The binder covers a largely hydrophobic surface of V-type ATP synthase subunit F, made up of one side of a helix, the neighbouring strands and the loops around them. It is a 67-residue minibinder that meets this surface mainly with its second and third helices.

Target sequence: MIVLGNRDFATGMLLAGVKKSFVFENRENAVEVLREIPRDEFIIANASVINSVPELEQFSNVVSIPDEVEDFGKIDDLQHIIKSVVGIELEV

Starting binder: PPVPEFSDRQAVRAGRRVIREGLMPPAAARSFEQLVELLAAGRLTEGQREELLRTIREIIERALAAN

Co-folded model of the target and the binder:
């Protein structure tokens, strides 16, 4: 398992003890990291990183993770509440 | 009753407790919470789940050993 994430997520993972956590800086650096990785490696990447690195489409075992918790704490709390209410009504 | 997914449910509960009790630096806790919630969502393949579960357990053990 490796992490290819934005600065906050990837740095937090390093501090938590994930040794193979790489900070996304630009597509070129990400491609260099991906060159060393098997195509079936379990990769966790932020949605924004996946959008910035089309080469990840060549990998068969990539999982998207949403924005950092900090973004959720400022904006996503309200959006999450609204989405939950709308989602429940639409399913009923 | 459904067969309990003992390791997943216990890992999620333990991970959430580690975060709630402040047993790791805030930056680490924010990132770790996203891993715990990814496991809890139950949308991973068996192979992905096993690797993530192993990583979460190692992180929990490290946090407990530091406290």
């Amino acid at each position: 398992m490796i992490v290819l994430g934005n600065r906050d997520f990837a740095t937090g993972m390093l501090l938590a003890g994930v040794k193979k956590s790489f900070v996304f800086e630009n597509r070129e650096n990400a491609v260099e990291v991906l060159r060393e990785i098997p195509r079936d490696e379990f990769i966790i990447a932020n949605a924004s990183v996946i959008n910035s690195v089309p080469e990840l489409e060549q990998f068969s075992n990539v999982v998207s993770i949403p924005d950092e918790v900090e973004d959720f704490g400022k904006i996503d709390d309200l959006q999450h509440i609204i989405k939950s209410v709308v989602g429940i009504e639409l399913e009923v | 009753p459904p067969v309990p997914e003992f390791s997943d449910r216990q890992a999620v509960r333990a991970g959430r407790r580690v975060i709630r009790e402040g047993l790791m630096p805030p930056a680490a806790a924010r990132s770790f919470e996203q891993l715990v919630e990814l496991l809890a969502a139950g949308r991973l393949t068996e192979g992905q789940r096993e690797e993530l579960l192993r990583t979460i357990r190692e992180i929990i053990e490290r946090a407990l050993a530091a406290n």

All structures here are models, and every effect on binding is computed from how favorably the modelled interface is rated, not measured. Each mutant is made from, and compared with, the best design so far, called the incumbent.

Binder Ser31 hydrogen-bonds to the backbone of target Asp8 and Phe9 and rests against Phe9, Gly12 and Met13. What happens when S31G removes its side chain? Predicted binding is about the same, so the starting design stays. Glycine only grazes Phe9 and Met13, but binder Arg30 gains a salt bridge to target Asp8 and binder Leu35 reaches Phe9, which may make up the loss.

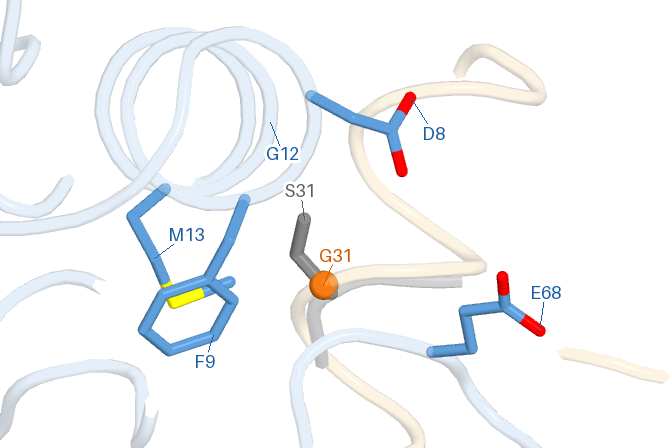
S31G near target Asp8, Phe9, Gly12 and Met13, with the old side chain gray, the new one orange and target residues blue. In every panel, a dashed line is a polar contact in that particular model; some don't hold up in repeat predictions, and the text doesn't count them.

Next along that helix, binder Gln34 touches target Phe9, Ile65 and Val69 and hydrogen-bonds to the backbone of Pro66. How does S31A+Q34Y fare, changing both it and the serine? Again predicted binding hardly moves, and the changes are left behind. Ala31 keeps the serine's packing without its hydrogen bonds. Tyr34 lies against target Phe9, Ile65, Glu68 and Val69 and bonds to the backbone from Asp67 to Val69. Gains and losses may cancel, though neither change can be judged separately.

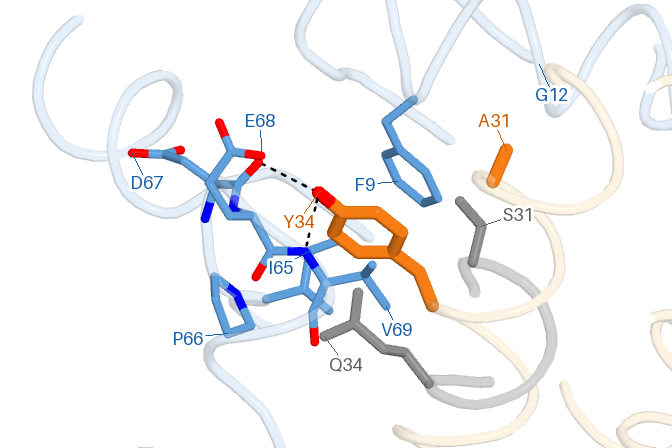
S31A+Q34Y with target Phe9, Gly12, Ile65 and Pro66 through Val69.

Binder Glu51 hydrogen-bonds to the backbone of target Met1 and leans on Phe42, close to the like charge of target Glu41. What does an uncharged ring, E51Y, do here? It is predicted to destabilize the complex severely, and no reliable binding arrangement emerges. The bond to Met1 may matter more than the repulsion, or the ring may not fit.

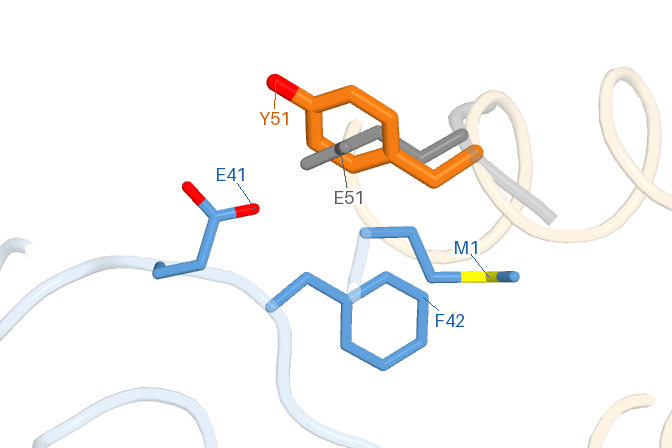
E51Y overlaid on the incumbent's pose, beside target Met1, Glu41 and Phe42.

Binder Leu35 sits against target Met13. What follows from putting a lysine there, L35K? The mutant is predicted to bind far worse and cannot be placed on the target with confidence. A plausible reason is the cost of burying a charge against a nonpolar patch.

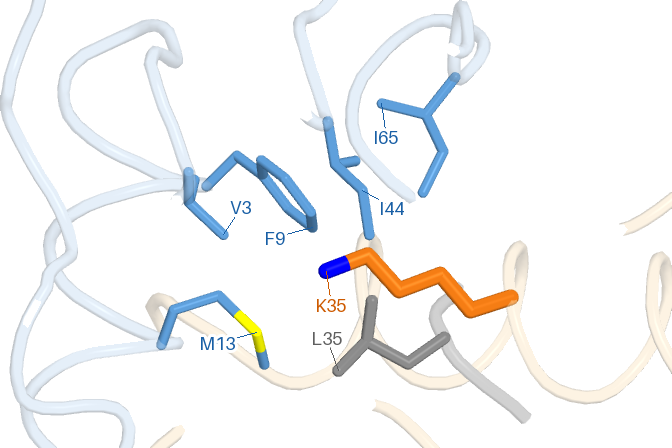
L35K overlaid on the incumbent's pose, among target Val3, Phe9, Met13, Ile44 and Ile65.

Binder Ala28 touches target Leu15 and Ala16. How does the larger hydrophobic side chain of A28L do? Predicted binding falls sharply. The binder shifts, Leu28 touches only Ala16, and binder Ser31 loses target Met13, although a few contacts appear along the third helix. Leucine's shape seems to suit this spot poorly.

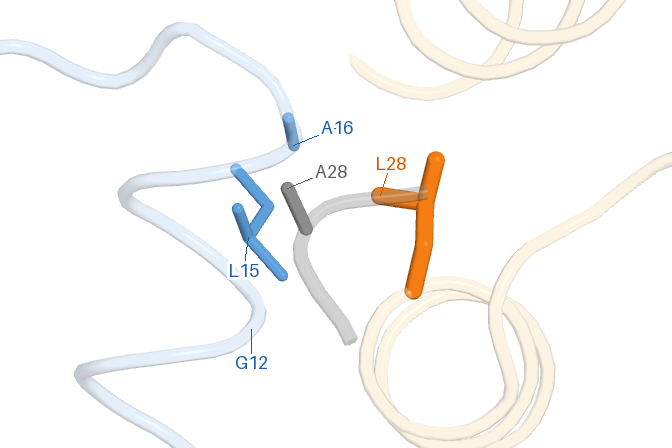
A28L beside target Gly12, Leu15 and Ala16.

Back at binder Glu51, with its bond to target Met1 and contact with Phe42, what does the flexible side chain of E51M bring? This mutant is predicted to bind far worse, with no dependable pose. Since methionine fares like tyrosine, loss of the carboxylate is a likelier explanation than ring bulk alone.

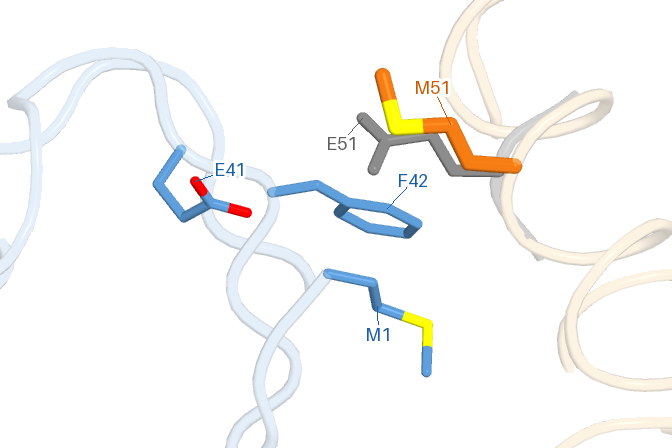
E51M overlaid on the incumbent's pose, beside target Met1, Glu41 and Phe42.

What about A28W+E51Y, which puts aromatic rings in place of both the alanine against target Leu15 and Ala16 and the glutamate at Met1 and Phe42? The pair is predicted to destabilize the complex greatly, leaving its arrangement uncertain. E51Y did that alone, so little can be learned about the tryptophan.

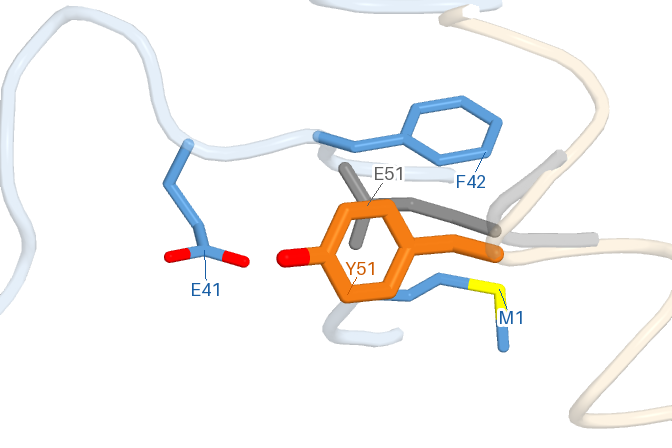
The E51Y change of A28W+E51Y, overlaid on the incumbent's pose near target Met1, Glu41 and Phe42.

Binder Gln48 lies against target Phe42 and hydrogen-bonds to Asn61. How does histidine compare, in Q48H? It is predicted to bind worse. His48 touches both residues but makes no hydrogen bond, and the binder shifts. A rigid ring may fit less easily here than a flexible chain.

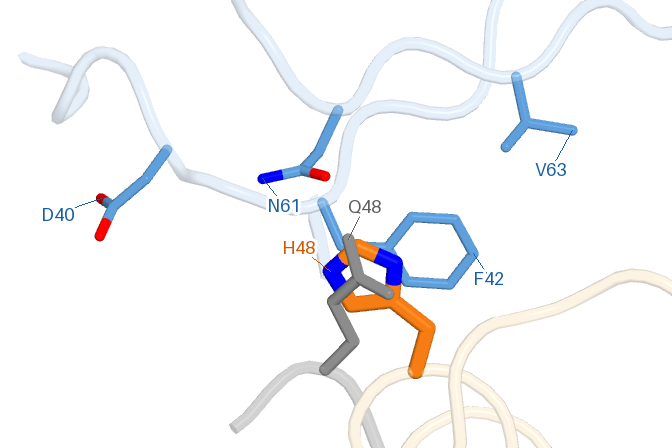
Q48H with target Asp40, Phe42, Asn61 and Val63.

And what does A28I do to the alanine's contacts with target Leu15 and Ala16? Predicted binding is essentially unchanged, and the starting design remains the incumbent. The binder shifts, but Ile28 keeps both contacts, while binder Leu38 reaches target Ile65 and binder Arg62 bonds to the backbone of Ala16. Isoleucine and leucine are the same size, so shape, and perhaps keeping hold of Leu15, seems to separate them.

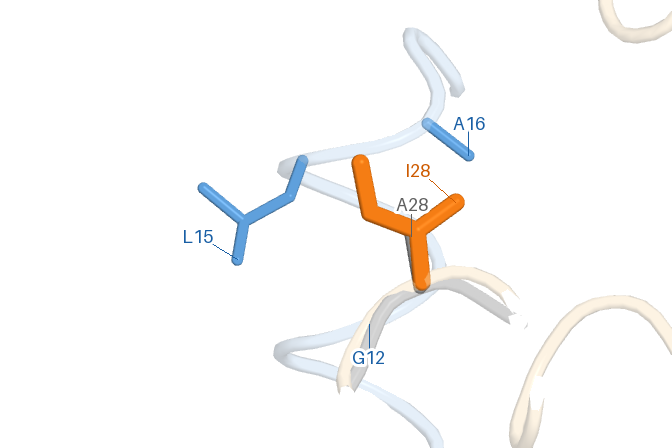
A28I near target Gly12, Leu15 and Ala16, with the old binder overlaid on the new pose.

Binder Ala14, in the first helix, and Ala41, in the second, have no lasting contact with the target. What comes of making both acidic, A14E+A41E? The pair is predicted to stabilize the complex and becomes the incumbent. Neither glutamate engages the target, but binder Arg43 now hydrogen-bonds to the backbone of target Ser64. The effect may be indirect, through the positioning of that loop, and cannot be assigned to either change.

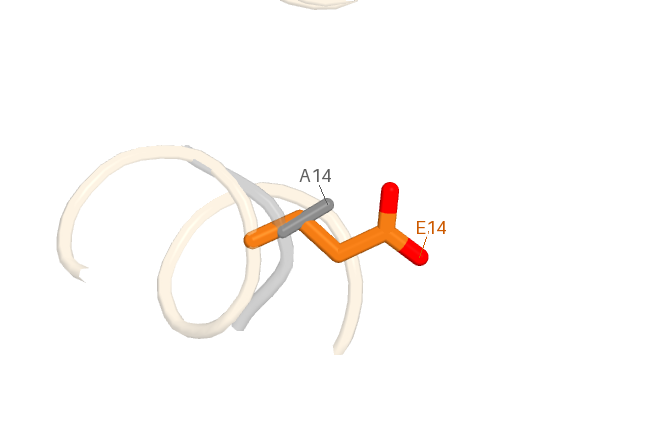
The A14E change of A14E+A41E, with no target residue near enough to draw.

Binder Gln48 still touches target Phe42 and bonds to Asn61. What happens with its charged counterpart, Q48E? Predicted binding holds level, and the incumbent stays. Glu48 keeps Phe42 but loses the hydrogen bond. That bond therefore looks dispensable, which suggests that histidine's trouble was its shape.

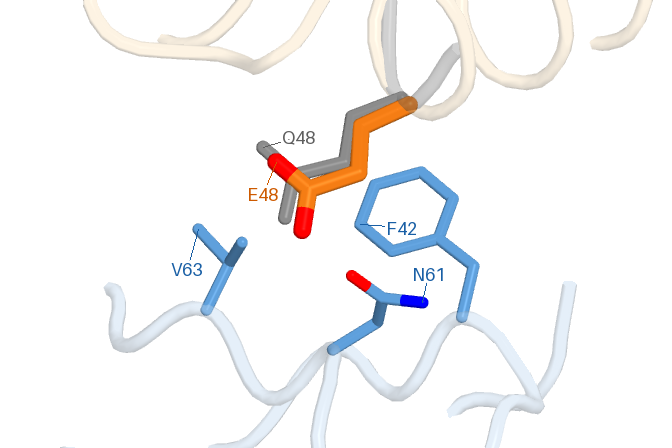
Q48E beside target Phe42, Asn61 and Val63.

Binder Glu33, on the second helix, makes no steady contact with the target. What does reversing its charge, E33R, do? The mutant is predicted to bind better and takes over as incumbent. Arg33 makes no steady contact either, so direct interactions do not explain the gain. Longer-range electrostatics is one possibility.

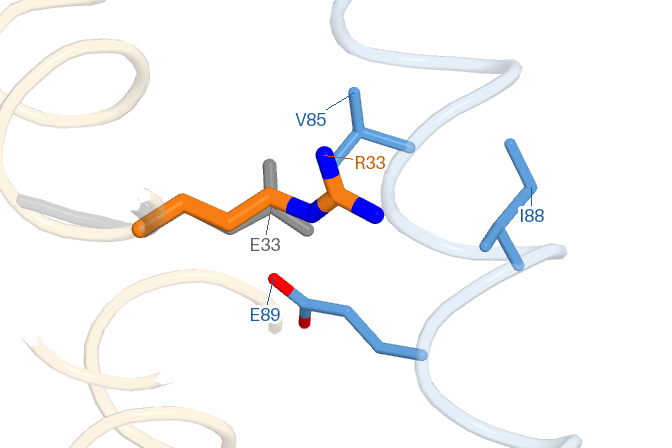
E33R with target Val85, Ile88 and Glu89, the old binder overlaid on the new pose.

Binder Pro4, in a loop near the start of the chain, also has no regular partner on the target. What is the effect of P4S? It is predicted to stabilize the complex and is carried forward. Serine allows the backbone more freedom than proline, but it gains no steady contact, and the reason remains unclear.

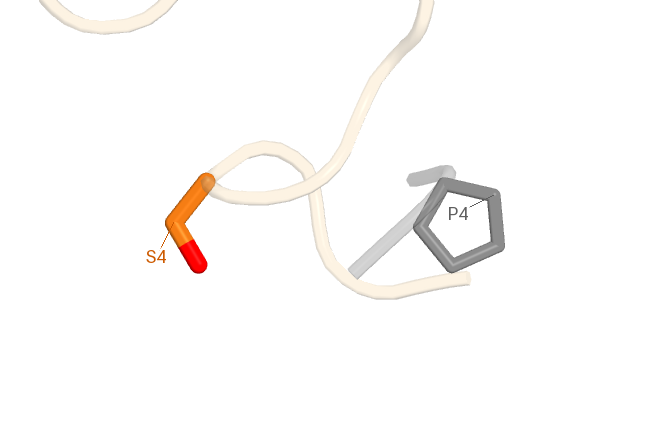
P4S with the old binder overlaid on the new pose and no target residue near enough to draw.

Binder Ile59 rests on target Ala16, while binder Gln48 meets Phe42 and Asn61. How does Q48L+I59M fare? It is predicted to bind much worse, although both new residues touch more: Leu48 meets target Phe42, Asn61 and Val63, and Met59 meets Met13, Ala16 and Val18. Binder Gln34 loses its bond to target Pro66, hinting that the extra packing disturbs the fit elsewhere. Either change could be responsible.

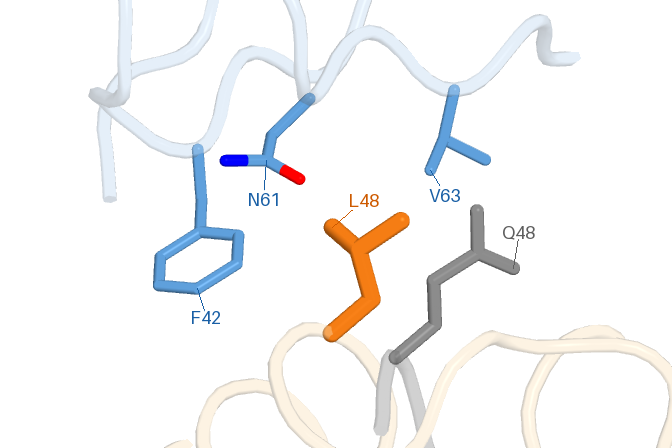
The Q48L change of Q48L+I59M, with target Phe42, Asn61 and Val63.

Binder Leu38 presses against target Val63. What happens with an aromatic ring there, L38Y? The change is predicted to destabilize the complex. Tyr38 reaches Ile65 as well as Val63, but binder Leu44 loses its own contact with Val63. The ring may crowd a spot that two leucines shared comfortably.

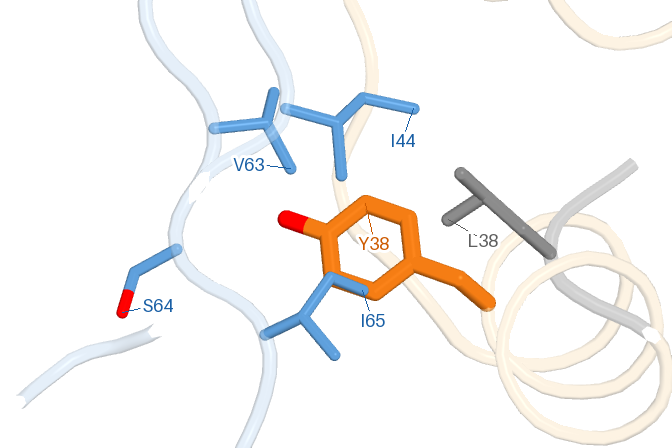
L38Y beside target Ile44, Val63, Ser64 and Ile65.

What about S31E+E51D, which puts a larger acid in place of the serine against the target helix and shortens the glutamate bonded to target Met1? Predicted binding drops steeply, with no trustworthy pose. Glu31 might be too large or too close to target Asp8, and Asp51 might fall short of Met1, but the two effects cannot be separated.

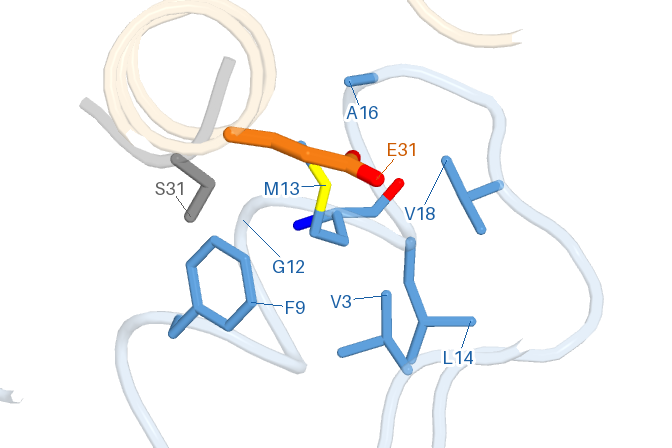
The S31E change of S31E+E51D, overlaid on the incumbent's pose near target Phe9, Gly12, Met13 and Ala16.

Binder Ala27 only brushes target Gly12 and Leu15, and binder Glu14 has no steady partner. How does E14L+A27Q do? It is predicted to bind worse, so the incumbent stands. Gln27 settles against target Thr11 and Leu15, while Leu14 stays out of contact. These contacts do not explain the decline, which could come from either change.

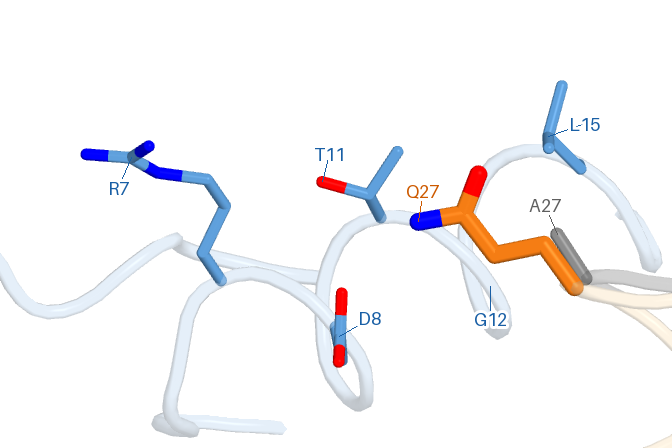
The A27Q change of E14L+A27Q, with target Arg7, Asp8, Thr11, Gly12 and Leu15.

The best design overall carries P4S+A14E+E33R+A41E. It is predicted to bind far better than the starting design, with a confidently modelled interface.

Final binder: PPVSEFSDRQAVREGRRVIREGLMPPAAARSFRQLVELLAEGRLTEGQREELLRTIREIIERALAAN

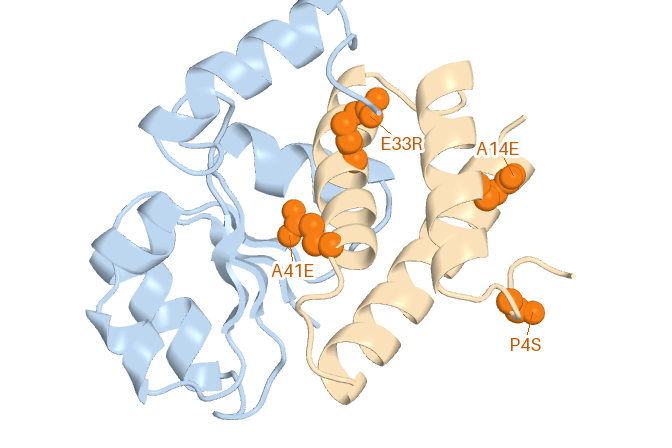
The final complex, with the target pale blue, the binder pale orange and the side chains that differ from the start as orange spheres.

Against this target, the predictions favor compact, mostly nonpolar side chains along the helix bearing Phe9, Gly12, Met13, Leu15 and Ala16. Binder position 31 does well with serine, and tolerates glycine or, alongside Tyr34, alanine. Position 28 accepts alanine or isoleucine but not leucine, and position 35 favors leucine over lysine. Binder Ile59 and Arg62 cover target Ala16 and Gly17.

Across the rest of the site, the predictions favor leucines at binder positions 38 and 44 sharing target Val63, and glutamine or glutamate at 48 against Phe42. Above all they favor Glu51 bonded to the backbone of target Met1, despite the like charge nearby. Binder Gln34 and Arg43 add backbone bonds to target Pro66 and Ser64. Changes to avoid include tyrosine at 38, histidine at 48 and tyrosine or methionine at 51. Extra packing alone is a poor guide: every predicted gain came from changing positions with no steady target contact while keeping the interface residues as they were.